How does a small helical protein grip a surface where oily side chains lie among polar groups and exposed backbone? It has to cover the nonpolar parts closely while replacing the hydrogen bonds that any buried polar atom would otherwise make with water. We meet this problem on a DUF2325 domain-containing protein from Geovibrionaceae, at a site built from helices, strands and loops. The binder is a minibinder of 89 residues.

Target sequence: MKVSVVGGLSRMEKEYKNSFKDIGCKAKVFNTLNSSFEKSVKCSNCVVLLTTCSSHNMANKAKNICKKNDIPLIVVDKNSPQSVTGAIKNFFNCEDCAKAHECLVTRN

Starting binder: MSEEEALERVKRFLRREARRQFPPEAAERLFRALSRVVESKVERLLSRGFSPEEAERFIFRNLRRLVEEAKKKQQSPLSFFFQVVRAFN

Computed backbone of the complex, before any changes:
Amino acid sequence: MKVSVVGGLSRMEKEYKNSFKDIGCKAKVFNTLNSSFEKSVKCSNCVVLLTTCSSHNMANKAKNICKKNDIPLIVVDKNSPQSVTGAIKNFFNCEDCAKAHECLVTRN
Amino acid sequence: MSEEEALERVKRFLRREARRQFPPEAAERLFRALSRVVESKVERLLSRGFSPEEAERFIFRNLRRLVEEAKKKQQSPLSFFFQVVRAFN
Repeated sequence: MKVSVVGGLSRMEKEYKNSFKDIGCKAKVFNTLNSSFEKSVKCSNCVVLLTTCSSHNMANKAKNICKKNDIPLIVVDKNSPQSVTGAIKNFFNCEDCAKAHECLVTRN
Repeated sequence: MSEEEALERVKRFLRREARRQFPPEAAERLFRALSRVVESKVERLLSRGFSPEEAERFIFRNLRRLVEEAKKKQQSPLSFFFQVVRAFN
């Protein structure tokens, strides 16, 4: 599964990639807009947007590409690799819904 | 049948099965993500010379198998997503 991480800290790129590898994902991390950004995001199965580590321009571009292409966009306000990979599990398994008692309680 | 008809039938099956196995929000998120995976696979099959009917049959056969495996193993929505992506790469 291909994941694009938008706005991650450059010094943490390897840690993000390793955390995603551990859950069976191939991650690409984008800290700046470059010529491969739009193509890579379009080819992703899922996009994670780190709002505390991305410019408004990067965030808006990622949001627009995902909206046009029906790519899941997961917005995360925490920067740890565990929070980023946990956000994907939360999004698909609906762990927040389980806490609201309107969904199944166990999804792990 | 047309490409659009084949795709619509496959998506309808996928949405129905996701809703049967998973909570409504999880099923909807999963359906949206997998629709894109299925669309891409149909396009690749057609580019290789498959008819829309042949592409539909290929996708249905694989989806039925993956759905049954998901039921037996009580897979999470994320695990099911991984399995479909792997099967259609």

All structures and binding changes here come from a computational model of the interface, and none is measured. Each round mutates the best design so far, which we call the baseline. At the start, the binder meets the target through its helices 2 and 4.

Round 1 makes two mutations in binder helix 4, L to T at position 78 and F to Y at position 82. L78 rests against target I88, K89 and F92, with a backbone hydrogen bond to N93, while F82 lies on target M1 and C25. The resulting complex is predicted to be far looser than the baseline's. The model finds no reliable way to dock it. Losing leucine's nonpolar bulk is a plausible cause, but the added tyrosine hydroxyl cannot be ruled out.

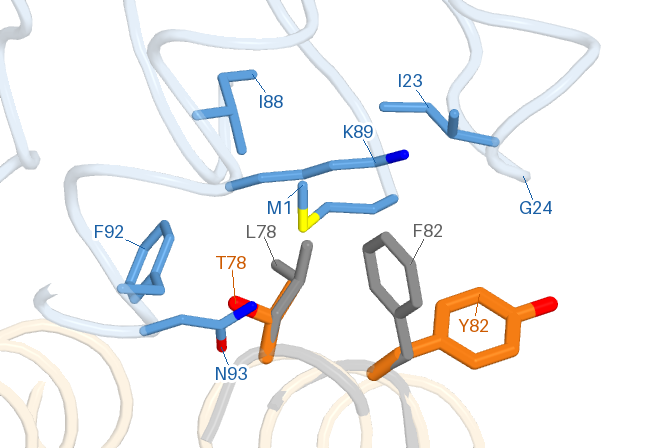
L to T at 78 and F to Y at 82, overlaid on the earlier pose near target M1, I23, I88 and F92, with old side chains gray, new ones orange and target residues blue. Only one of the repeated predictions is pictured each time, with dashes for its possible hydrogen bonds; the text follows the consensus of the predictions, so the two can differ.

Round 2 changes R to L at position 32, in helix 2, and S to A at position 76, in a loop. R32 only grazes target D70, as S76 does target N93. Adding these mutations is expected to make binding much weaker. No dependable pose emerges. Both remove polar groups beside polar target residues, so one or both may matter more than such light contact suggests.

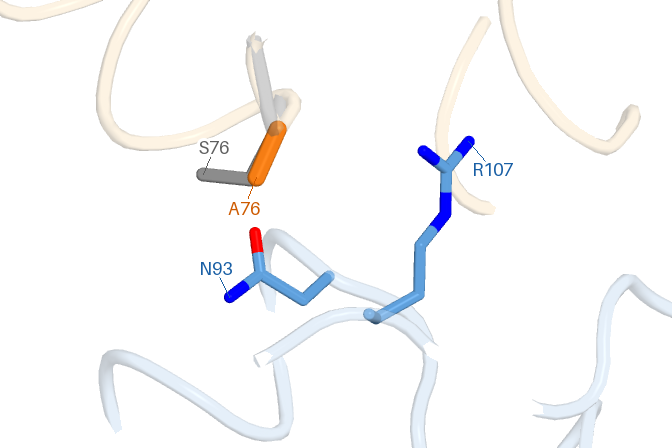
S to A at 76, overlaid on the earlier pose beside target N93 and R107.

Round 3 changes L to E at position 78, where the leucine sits against target I88, K89 and F92. Predicted binding is severely impaired. The binder has no settled placement, and this time a single mutation is responsible. Presumably a carboxylate pays too much to shed its water on this largely nonpolar patch, even with a lysine nearby.

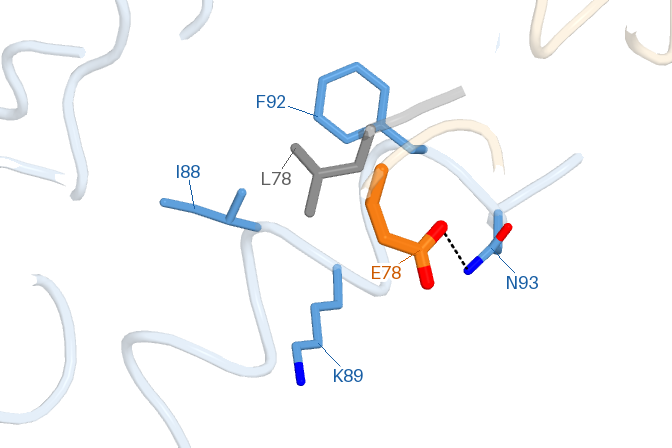
L to E at 78, with target I88, K89, F92 and N93.

Round 4 combines R to L at position 36 with F to R at position 81. From helix 2, R36 hydrogen bonds to the target backbone at K42 and N69 and leans on N69, D70 and I71. From helix 4, F81 covers target M1, N45 and F92. Modelled with the target, the variant seems a far weaker binder. Its pose is unresolved. Either mutation could be costly, since one removes hydrogen bond donors and the other brings charge to an oily surface.

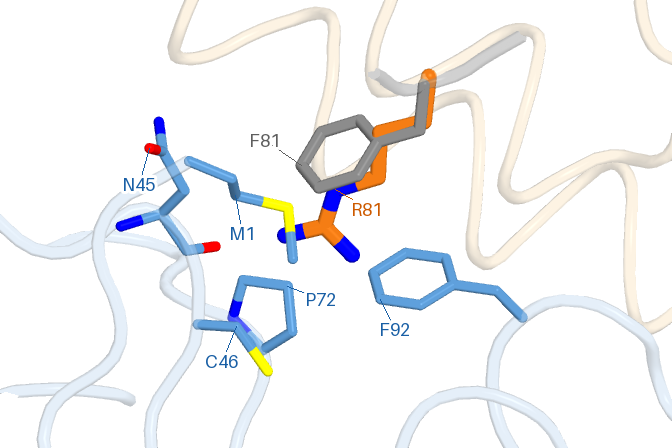
F to R at 81, overlaid on the earlier pose near target M1, N45, P72 and F92.

Round 5 changes V to F at position 85, a helix 4 residue that touches target N45. The prediction is that this greatly weakens binding. The model cannot place the binder with any certainty, perhaps because a phenyl ring needs more room than the valine leaves.

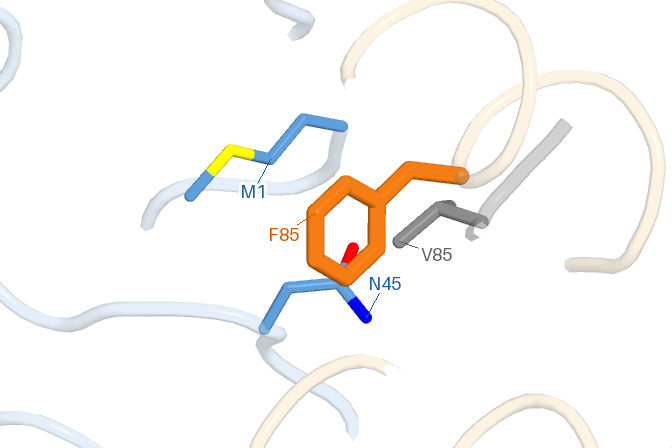
V to F at 85, with target M1 and N45.

Round 6, still working from the starting design, changes F to I at position 50 and N to D at position 89. Both are binder loop residues without lasting target contact. Versus the baseline, the variant is computed to be the stronger binder. Neither new residue engages the target, so the contacts do not explain the gain. Both mutations enter the baseline.

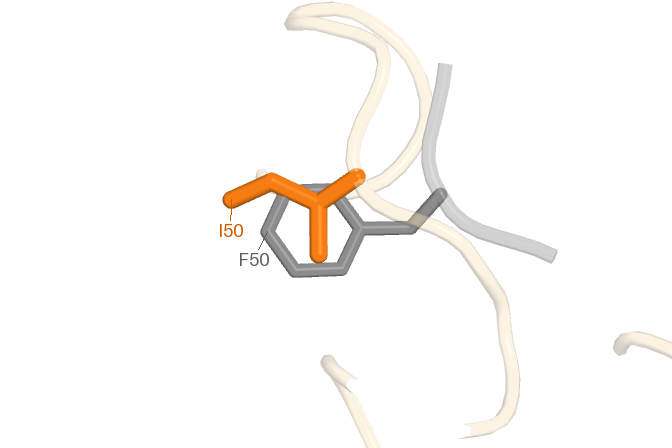
F to I at 50, with no target residue near enough to draw.

Round 7 changes I to V at position 50, where the isoleucine lies away from the target. The modelled complex is about as tight as the baseline's. Valine also stays clear of the interface, so losing one carbon apparently matters little. The baseline keeps I50.

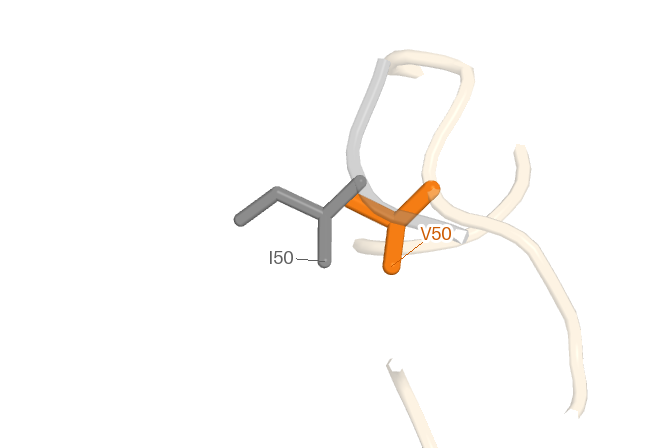
I to V at 50, with no target residue in range.

Round 8 changes A to E at position 26, in helix 2, and P to T at position 77, in helix 4. A26 brushes target F92 and C94, and P77 sits against target F92 and N93. Adding the pair should leave predicted binding about the same. However, the binder adopts a different pose, in which neither new residue keeps contact with the target. The result therefore says little about what the original pose tolerates, and neither mutation is kept.

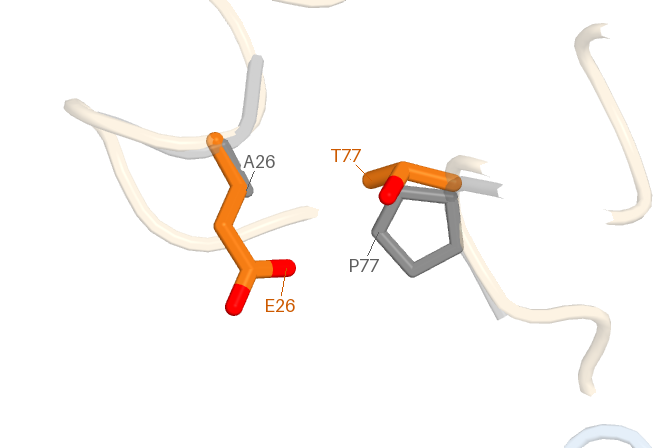
P to T at 77 and A to E at 26, with the old binder overlaid on the new pose and no target residue close enough to show.

Round 9 changes Q to S at position 21 and P to L at position 77. Q21, in helix 1, has no regular target partner, while P77 meets target F92 and N93. Binding under these mutations is predicted to be badly impaired. No clear docking arrangement remains. Leucine may fit poorly where the compact proline sits, though position 21 could also contribute.

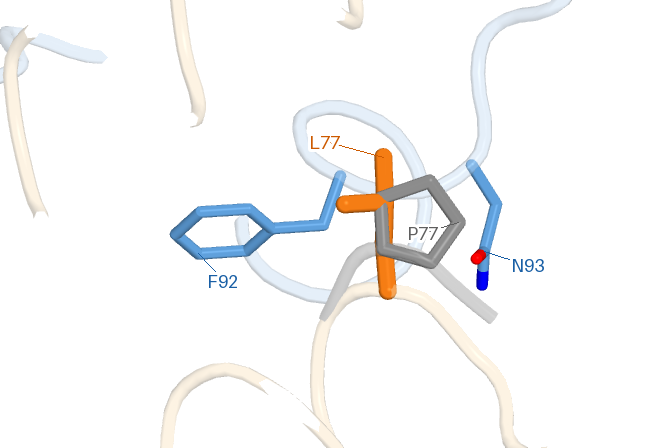
P to L at 77, with target F92 and N93.

Round 10 changes F to L at position 22, a binder loop residue with no persistent target contact. In the modelled complex, this variant appears a much weaker binder. It lacks a trustworthy pose, and direct contacts offer no explanation. One possibility is that the ring supports the binder's own fold.

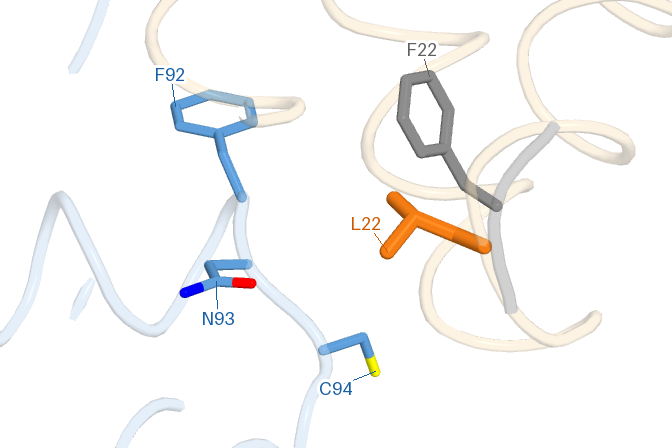
F to L at 22, with target F92, N93 and C94.

Round 11 changes R to K at position 20, a helix 1 residue that does not consistently reach the target. The expectation from the model is that binding is essentially unchanged. Lysine keeps the positive charge and likewise finds no steady partner, which probably explains the tolerance. R20 stays.

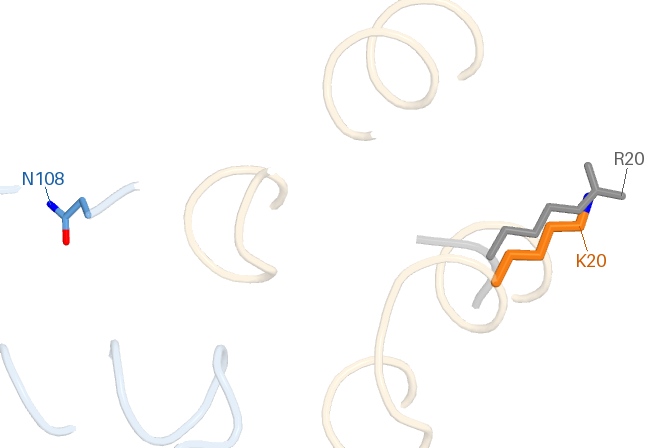
R to K at 20, with target N108.

Round 12 changes R to W at position 36. In this baseline the arginine hydrogen bonds to the backbone of target K42 and N69 and lies against N69 and I71. Compared with the baseline, the variant is predicted to be by far the weaker binder. The model settles on no pose. A rigid indole with one donor likely cannot replace a flexible side chain that bridges separate backbone carbonyls.

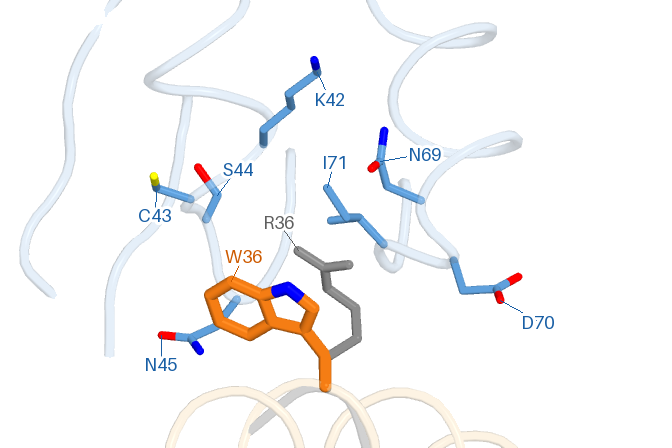
R to W at 36, overlaid on the earlier pose near target K42, S44, N69, D70 and I71.

Round 13 changes R to Q at position 20 and V to K at position 85. R20 has no stable target contact, and V85 now touches target M1 as well as N45. The complex is computed to be much looser than the baseline's. Its geometry is uncertain. Together with round 5, this suggests that position 85 prefers a small side chain, although the charge lost at position 20 is not tested alone.

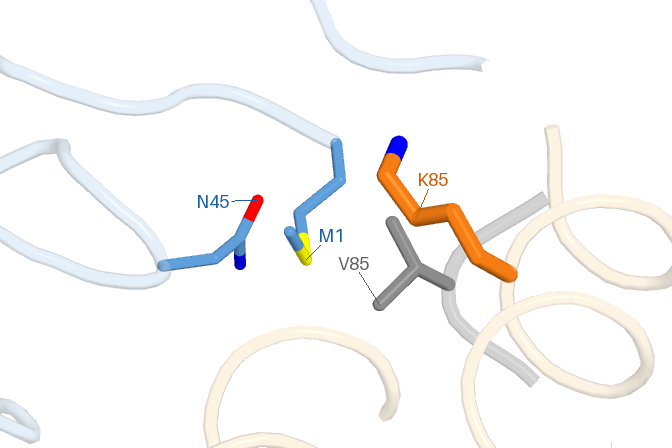
V to K at 85, with target M1 and N45.

Round 14 changes R to F at position 36 and F to L at position 81. R36 bridges the target backbone at K42 and N69, and F81 covers target M1, N45 and F92. Adding these mutations is expected to weaken binding. The pose shifts: F36 lies against target C43 and N45, L81 retains M1 and F92, and binder S76 gains a hydrogen bond to target N93. The lost arginine hydrogen bonds are a likely cost, and the baseline stands.

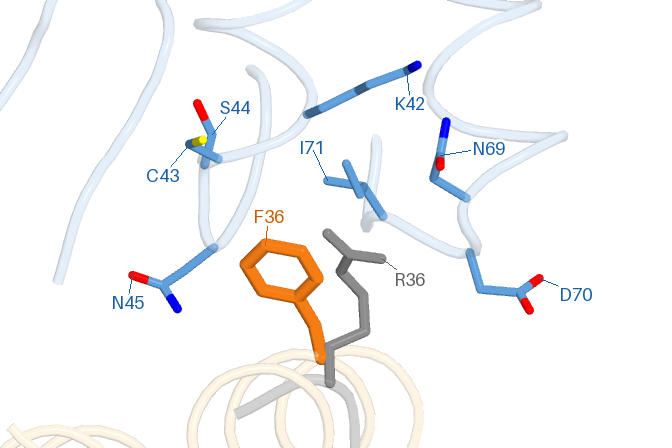
R to F at 36, with target K42, C43, N45, N69 and I71.

Round 15 changes F to K at position 82, where the ring rests on target M1, I23 and C25. Predicted binding is improved. K82 still lies along M1 and adds a hydrogen bond to the backbone of target I23, while binder L78 now reaches M1 too. Lysine seems to do two jobs, covering nonpolar surface with its carbon chain and meeting a carbonyl with its amine. K82 joins the baseline.

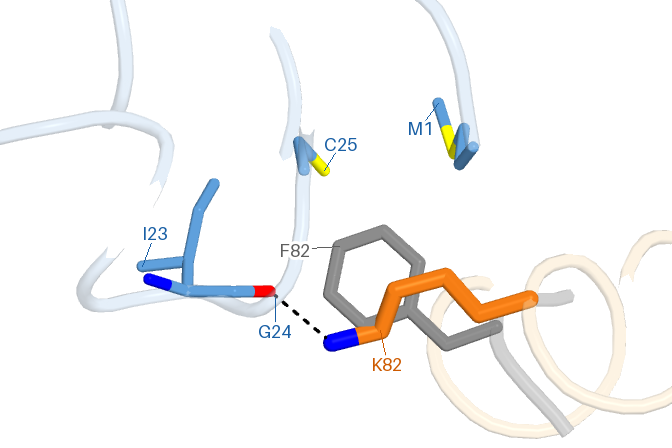
F to K at 82, with target M1, I23, G24 and C25.

Round 16 changes L to F at position 78. The leucine contacts target M1, I88, K89 and F92, and its backbone hydrogen bonds to N93. Modelled with the target, the variant seems a stronger binder. F78 preserves all these interactions and extends to target I23. The larger nonpolar side chain probably fills the patch better, consistent with the poor results of variants carrying threonine or glutamate here. F78 is carried forward.

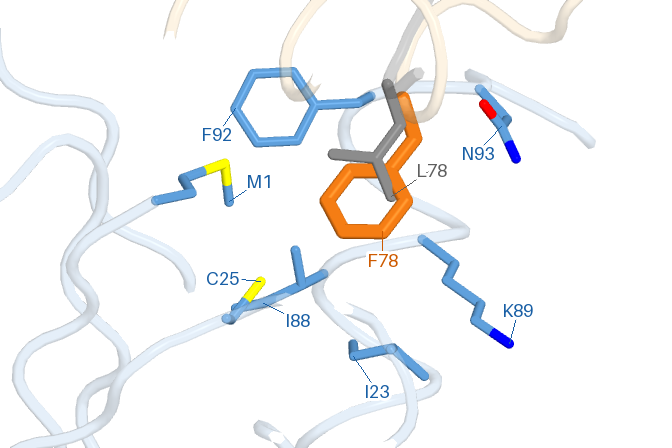
L to F at 78, with target M1, I23, I88, K89, F92 and N93.

Round 17 changes A to L at position 26 and R to Y at position 36. A26 skims target F92, N93 and C94, while R36 bonds to the target backbone at K42 and N69 and contacts N69, D70 and I71. The model predicts that the pair sharply weakens binding. L26 presses on target C94 and C97. Y36 keeps the hydrogen bond to K42 but loses the one to N69, along with the D70 contact. Tyrosine may be an incomplete substitute for arginine, though the extra bulk at position 26 could share the blame. Neither is kept.

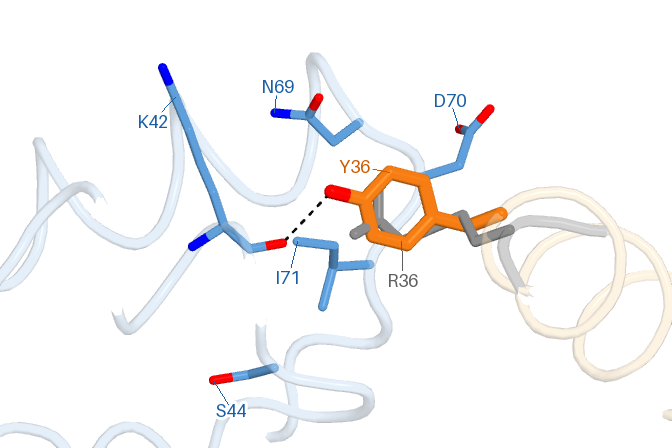
R to Y at 36, with target K42, S44, N69, D70 and I71.

Round 18 changes E to R at position 28 and F to L at position 81. E28, in helix 2, makes no sustained target contact, and F81 lies on target M1, N45 and F92. Versus the baseline, the variant is predicted to be the stronger binder. R28 has no steady partner either, and L81 keeps M1 and F92 while releasing N45. Elsewhere, binder R32 now contacts target D70 and hydrogen bonds to the backbone of I71, and binder F78 reaches target C25. A smaller residue at 81 may let the helices settle closer, or the charge reversal at 28 may redirect R32, and we cannot separate the two. Both are kept. L81 also appears in round 14, which adds to the suspicion that replacing R36 causes the loss there.

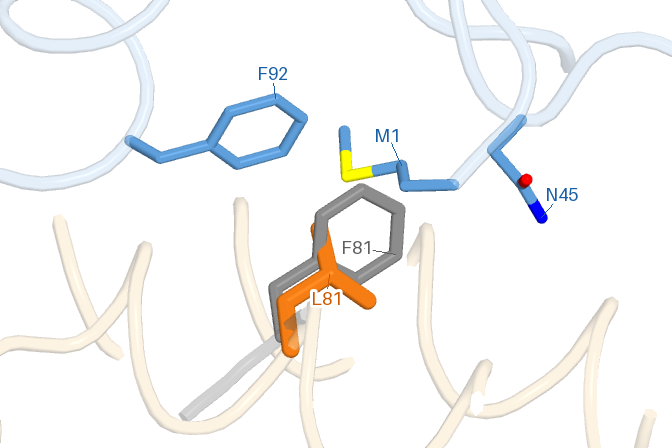
F to L at 81, with target M1, N45 and F92.

This design is the best overall. It differs from the start by I50, D89, K82, F78, R28 and L81, and it is predicted to bind far better, through an interface that the model places with confidence.

Final binder: MSEEEALERVKRFLRREARRQFPPEAARRLFRALSRVVESKVERLLSRGISPEEAERFIFRNLRRLVEEAKKKQQSPFSFLKQVVRAFD

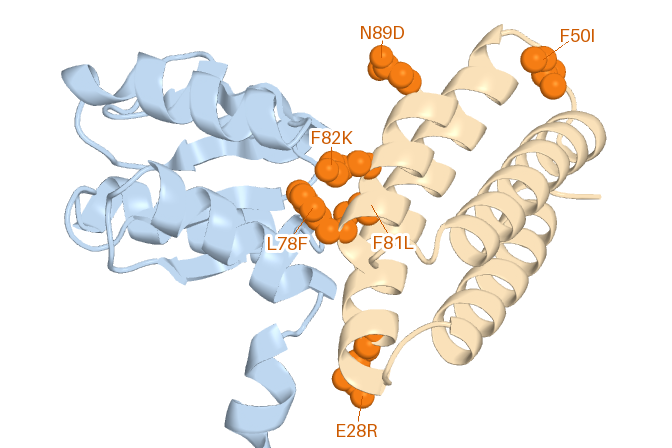
The final complex, with the target pale blue, the binder pale orange and the side chains that differ from the start as orange spheres.

What does this target want from a binder? The predictions favor a nonpolar face on helix 4, centered on a large hydrophobic residue at position 78, where phenylalanine spans target M1, I23, C25, I88, K89 and F92. Around it they favor compact P77 against target F92 and N93, a nonpolar residue at 81 over M1 and F92, and a small valine at 85 beside M1 and N45. At position 82 they prefer lysine, which combines nonpolar contact with a hydrogen bond to the backbone of target I23.

On helix 2, the predictions favor arginines that reach the target's backbone. In the final model R36 bonds to target K42, S44 and N69, and every variant replacing it fares worse. R32 bonds to target I71 and forms a salt bridge with D70, while the binder's loop residue S76 hydrogen bonds to target N93. Binder R29 at target F91, A33 at F92, and E25 at C94 and C97 complete the interface, though no mutation tests them.

The predictions argue against a negative charge at 78, a bulky ring at 85, an aromatic substitute for R36, and trading F22 for leucine despite its lack of steady target contact. With less certainty, because the evidence comes from paired mutations, they also discourage threonine at 78, leucine at 77, positive charge at 81 or 85, and removing the polar groups at 32 and 76.